# A helical minibinder against UPF0180 protein ABC2430

The surface that the binder covered on UPF0180 protein ABC2430, from Shouchella clausii, combined largely nonpolar strands, a short polar helix and a long loop of mixed character. The binder, a helical protein of 83 residues, met this surface mainly with its first and third helices. All structures and effects described here were predicted by models, and none was checked by experiment.

Target sequence: MAKIGVQSNLSDVQQELQSKGYEVVQIENEQDGQDCECCIVSGRNADVAGISVPGQMSIIHAEGLSAEEIGQRVDEIVTQH

Starting binder sequence: SNNYSPEERKSILLEVSLRLPSLIKIIIERLEKSKSPGSPKIIEARKELEKIRREKKRIGDDIEGMKEIARRANMVALLLASN

Predicted complex (target, then binder):
Amino acid sequence: MAKIGVQSNLSDVQQELQSKGYEVVQIENEQDGQDCECCIVSGRNADVAGISVPGQMSIIHAEGLSAEEIGQRVDEIVTQH
Amino acid sequence: SNNYSPEERKSILLEVSLRLPSLIKIIIERLEKSKSPGSPKIIEARKELEKIRREKKRIGDDIEGMKEIARRANMVALLLASN
Repeated sequence: MAKIGVQSNLSDVQQELQSKGYEVVQIENEQDGQDCECCIVSGRNADVAGISVPGQMSIIHAEGLSAEEIGQRVDEIVTQH
Repeated sequence: SNNYSPEERKSILLEVSLRLPSLIKIIIERLEKSKSPGSPKIIEARKELEKIRREKKRIGDDIEGMKEIARRANMVALLLASN
């Protein structure tokens, strides 16, 4: 079962992912997210999020997405392994 | 450069804080696996990593500074991943 980090102010996202069977960890700091396959953060895409190196943790920006859409993106990330 | 709400500021700093250790780990692994540790490319990458780690300690919660450090780390990691 995949471990998913969720920024603590995104309770509807947390509920959606838990309903799908994911282990959800609330994130307040960098240490909270260390073992997560991906992390959902609030806000919009920043320049930092647009640069990727293969093997990096996936980060999903919640702004503009419903909890259901975020759940679908998490499903895609997890099943690509 | 301080146009962010308090919540946006937290989110950006959290994202950088999650990405930067991962990038630094990738750089260290690539440097340790290098077959040419004395090459100019590897020597310069080690110097750049040390600068990145030093600047991370100095910048704290300056969003633009932390974003710049993360971009520099990303560039070093990509350079070491390329042939």

In the starting complex, helix 1 of the binder placed L14 against target Q7, I27 and N29, and L18 against target E30, G33 and C39. Binder E8 formed a salt bridge with target R44, while binder S11 hydrogen-bonded to target Q7 and S42. Helices 1 and 3 shared the target's long loop, covering its V48, I51 and V53. Each design below carried one edit to the parent, meaning the best design up to that point.

## 1. R71->I

The R71->I edit in helix 3 left computed binding about the same. The arginine had only grazed target D47, and the isoleucine could not be placed with confidence. The positive charge apparently contributed little, despite its acidic neighbour. The starting design remained the parent.

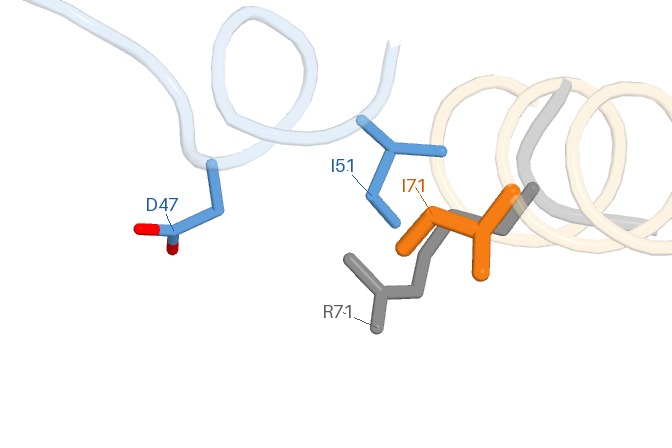
Binder edit R71->I near target D47 and I51, with the old side chain in gray, the new one in orange and target residues in blue. In every panel, a dashed line is a polar contact in that particular model; the text follows the consensus of the predictions, so the two can differ.

## 2. L78->I

With L78->I, also in helix 3, the design was predicted to bind about as well as the parent. Both isomers rested against target V53, preserving a nonpolar contact. Elsewhere, binder L18 gained contacts with target I27 and I59, while binder S11 lost hydrogen bonds to target Q7 and S42. These shifts may have offset each other, and the edit was not kept.

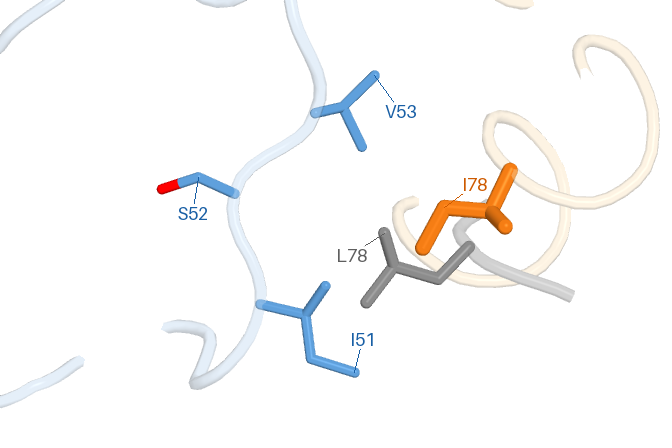
Binder edit L78->I beside target I51, S52 and V53.

## 3. Y4->F

The modelled interaction was essentially unchanged by Y4->F. The tyrosine sat in a loop near the binder's amino terminus and had no lasting contact with the target, so its hydroxyl was probably dispensable. The phenylalanine's position was uncertain, and the parent kept its tyrosine.

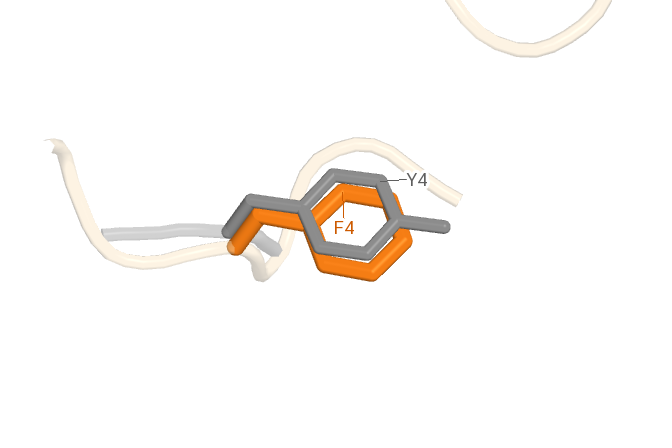
Binder edit Y4->F, with no target residue near enough to be drawn.

## 4. R19->Y

The design carrying R19->Y in helix 1 was predicted to bind worse. The arginine had lain against target V48 and I59, nonpolar residues that suit the hydrocarbon part of its flexible side chain. A rigid aromatic ring may have fitted this space less well, although no reliable placement of the tyrosine was available to confirm that. The edit was discarded.

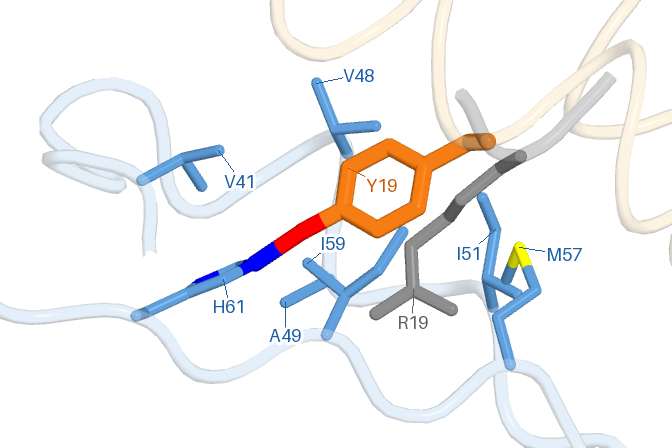
Binder edit R19->Y among target residues including V48, I51, M57 and I59.

## 5. R19->Q

At the same position, R19->Q made no appreciable difference to computed binding. Whether the glutamine kept the arginine's contacts with target V48 and I59 was unresolved. Taken with the tyrosine result, this suggested that a slender, flexible side chain mattered more here than a positive charge. The parent was unchanged.

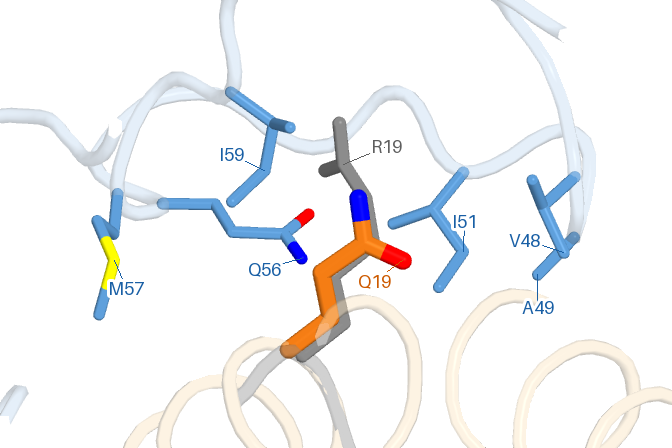
Binder edit R19->Q with target V48, I51, Q56 and I59 among its neighbours.

## 6. S17->N

The S17->N design was expected to be neither a stronger nor a weaker binder. The serine, in helix 1, only just reached target E30, and the asparagine had no well-defined placement. Exchanging one small, neutral polar group for another seemed to offer the glutamate little, and serine stayed.

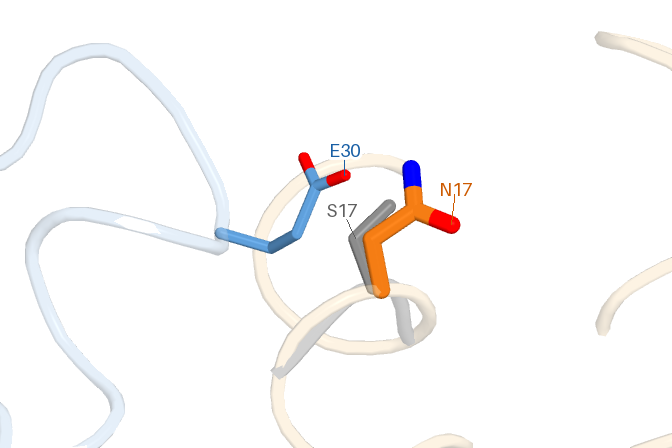
Binder edit S17->N opposite target E30.

## 7. P21->M

Computed binding went up sharply with P21->M. The proline, within helix 1, had made only glancing contact with target E30, whereas the methionine settled against both E30 and Q34 of the target. Contacts from binder V16 to target V48 and from binder L23 to target Q56 were lost.

Methionine is long enough to lie along the methylene groups of glutamate and glutamine, so it can add packing even on a polar surface. It also restores the backbone amide hydrogen that proline lacks, which may have steadied the helix. This one edit could not separate the two explanations. The design became the parent.

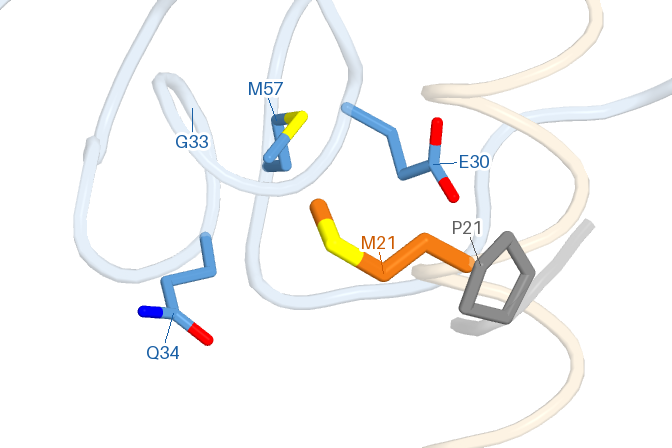
Binder edit P21->M beside target E30, G33, Q34 and M57.

## 8. S17->R

Adding S17->R gave a design that was predicted to bind better. In the parent, the serine already rested against target E30; the arginine kept that contact and added a salt bridge. Its reach and charge plausibly supplied what asparagine had not, though asparagine had been tried in an earlier parent. Other gains, including a hydrogen bond from binder N74 to the backbone of target V53, may also have helped. The edit was carried forward with P21->M.

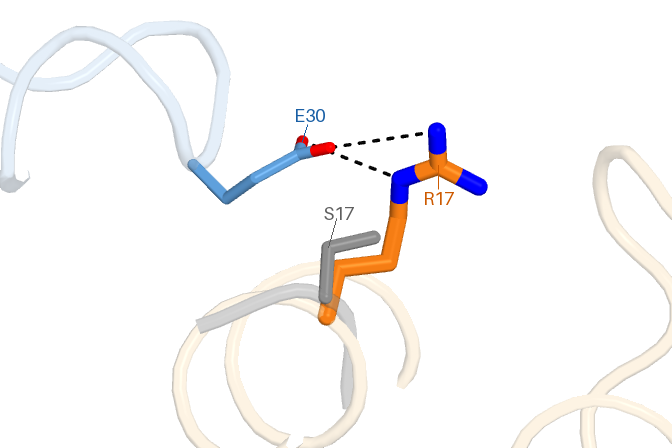
Binder edit S17->R opposite target E30.

## 9. R19->Q

In this new parent, R19->Q left the modelled interaction about as strong as before. The glutamine held the contact with target V48 but not that with target I59, which binder L18 picked up instead. Neighbouring residues thus seemed able to compensate for the shorter side chain. The parent kept its arginine.

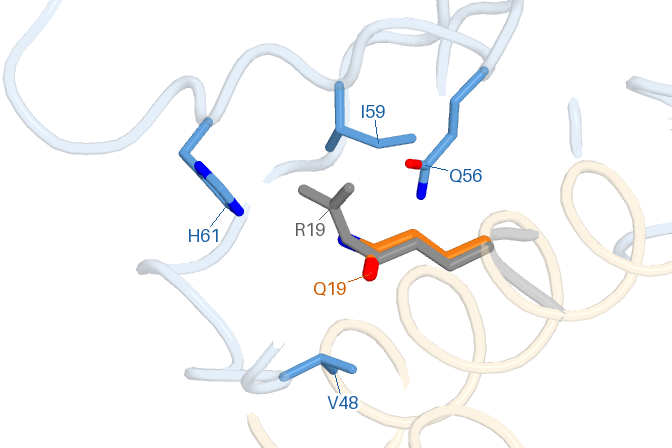
Binder edit R19->Q near target V48, Q56, I59 and H61.

## 10. L14->T

The modelled interaction got weaker with L14->T in helix 1. The leucine had fitted against target Q7, I27 and N29, while the threonine merely brushed target Q7, I27 and V41. The salt bridge between binder R17 and target E30 also disappeared, and new contacts with target R44 did not make up the difference. Threonine is shorter, more polar and less suited to helices than leucine, and it probably left this patch poorly filled. The edit was dropped.

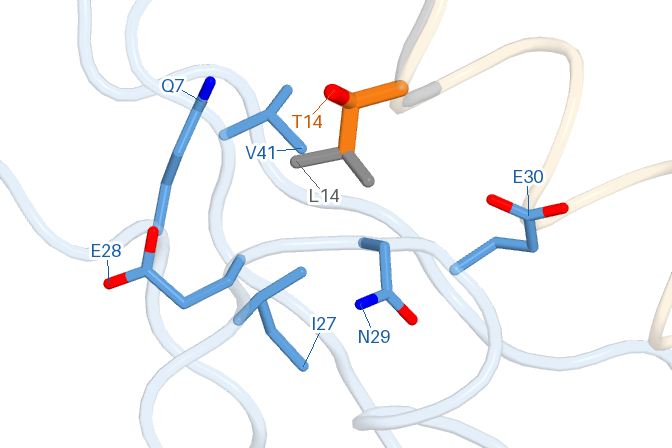
Binder edit L14->T facing target residues including Q7, I27, N29 and V41.

## 11. L78->W

Computed binding held roughly level after L78->W. Where the leucine had touched target V53, the tryptophan spread across target S52, V53 and P54 and hydrogen-bonded to the serine. However, binder L23 lost its contact with target V53, and binder R17 lost its salt bridge with target E30. The larger ring may simply have traded contacts in one place for contacts in another, and it was not adopted.

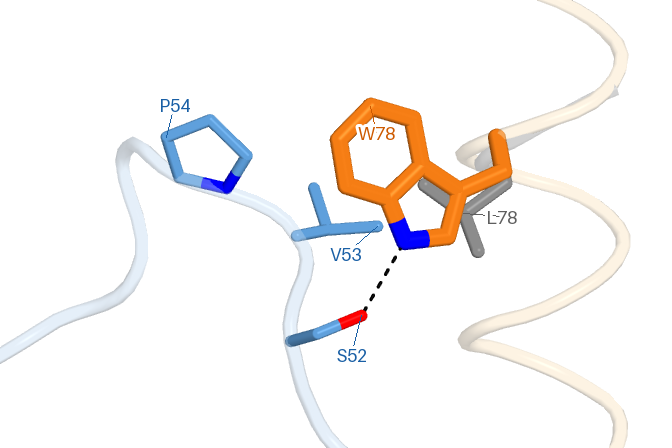
Binder edit L78->W beside target S52, V53 and P54.

## 12. E15->A

The E15->A design was expected to be a stronger binder than its parent. The glutamate, in helix 1, had lain against target A46, I59 and H61, with hydrogen bonds to that histidine and to the backbone of A46. The alanine gave these up and contacted target V41. Nearby, binder V16 regained target V48, and binder R19 formed a salt bridge with target D47 and a hydrogen bond with target Q56, although binder R17 lost its salt bridge.

Holding a carboxylate against a largely nonpolar surface strips it of water, a cost that its hydrogen bonds may not have repaid. Alanine avoids that cost, favors a helix and may have let its neighbours fit more closely. This design became the parent.

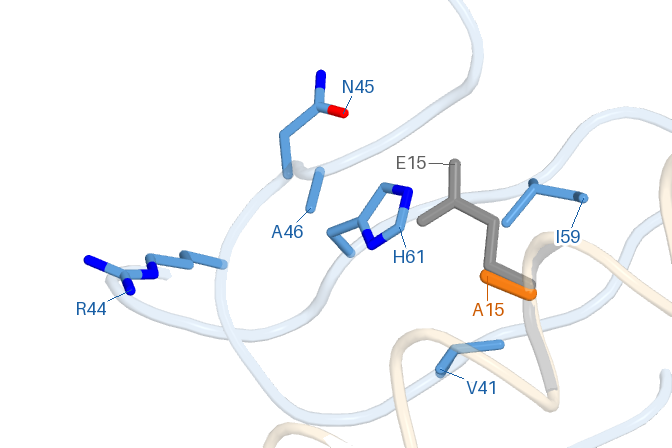
Binder edit E15->A among target residues including V41, A46, I59 and H61.

## 13. R19->Q

Made alongside the new alanine, R19->Q was predicted to bind much like the parent. Here the arginine had paired with target D47, touched target I51 and I59, and hydrogen-bonded to target Q56 and the M57 backbone. The glutamine kept the I51 contact and hydrogen-bonded to the backbone of target V48. The arginine's richer network therefore seemed to bring little net benefit, but the edit offered no gain and was not kept.

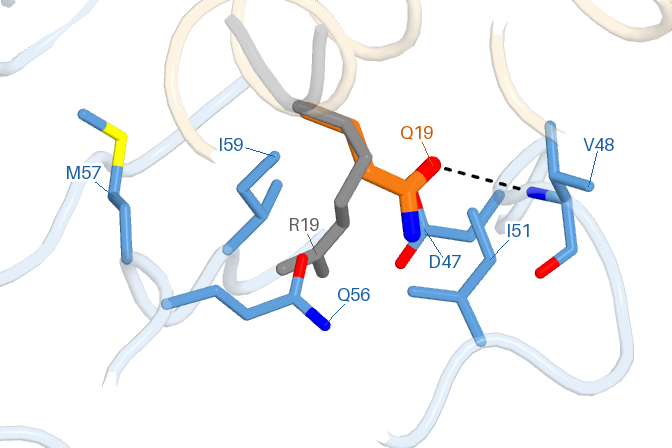
Binder edit R19->Q surrounded by target D47, V48, I51, Q56, M57 and I59.

## 14. I26->Y

The I26->Y edit in helix 1 had little effect on computed binding. The isoleucine had contacted target V53 and Q56, and the tyrosine retained only V53. Binder S22 and the backbone of binder L23 formed hydrogen bonds to target Q56 instead. Binder R17 recovered its salt bridge while binder R19 lost its own, so the changes may have cancelled. Isoleucine stayed.

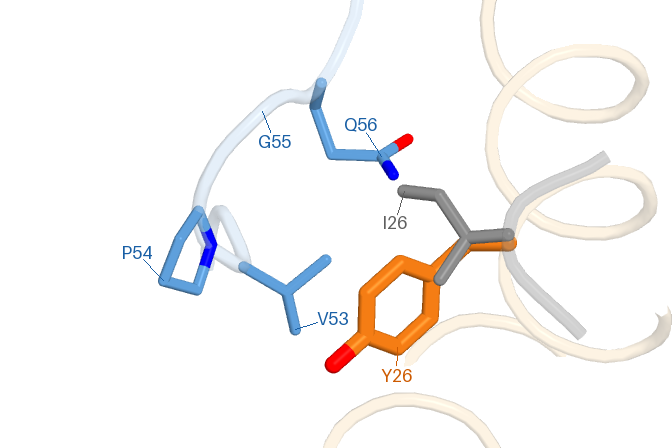
Binder edit I26->Y beside target V53, P54, G55 and Q56.

## 15. E68->S

With E68->S in helix 3, the modelled interaction stayed about the same. Neither side chain made a persistent contact with the target. Binder K67 and R71 gained packing on the target's long loop, and binder K10 and R19 lost salt bridges, shifts that no direct contact at the edited position explained. The parent was retained.

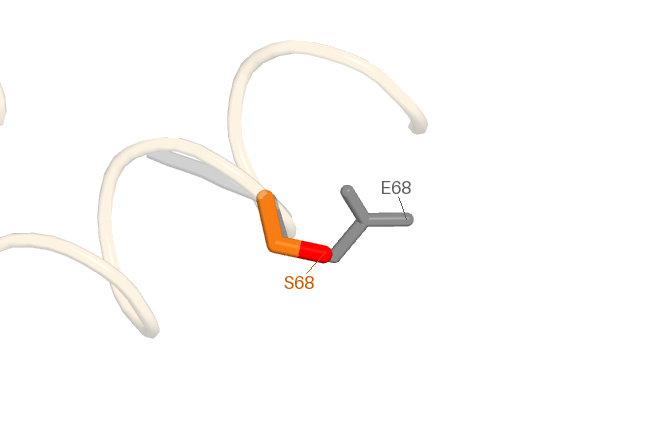
Binder edit E68->S, with no target residue within drawing distance.

## The best design and what the target favored

The best design was design 12, which combined E15->A, S17->R and P21->M, all in helix 1. It was predicted to bind far better than the starting design, and its interface was modelled with moderate confidence.

Final binder sequence: SNNYSPEERKSILLAVRLRLMSLIKIIIERLEKSKSPGSPKIIEARKELEKIRREKKRIGDDIEGMKEIARRANMVALLLASN

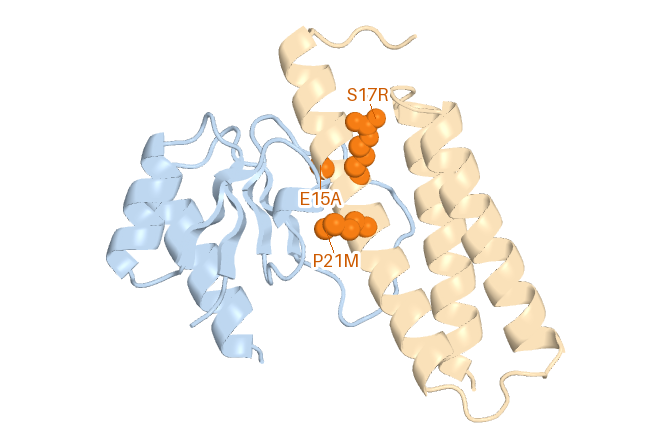
The whole final complex, with the target in pale blue, the binder in pale orange and the side chains that differ from the start as orange spheres.

The predictions favored a binder whose first helix presented nonpolar side chains of suitable size: leucine at position 14 against target Q7, I27 and N29, a small alanine at 15 against target V41, and a long methionine at 21 along target E30 and Q34. Arginine was favored at binder position 17, beside target E30, although its salt bridge came and went. Binder position 19 accepted either arginine or glutamine, both long and flexible.

On the target's long loop, V48, I51 and V53 were covered by binder residues including V16, L23, I26, N74 and L78, and larger aromatic groups at 26 or 78 brought no predicted gain. Binder L18 packed on target E30, C39 and M57, and binder E8, K10, K25 and K56 paired with target R44, E28, D35 and E30, respectively, but no edit tested these positions. What the predictions disfavored in the binder was a short polar residue at 14, glutamate at 15, a bulky tyrosine at 19 and proline at 21.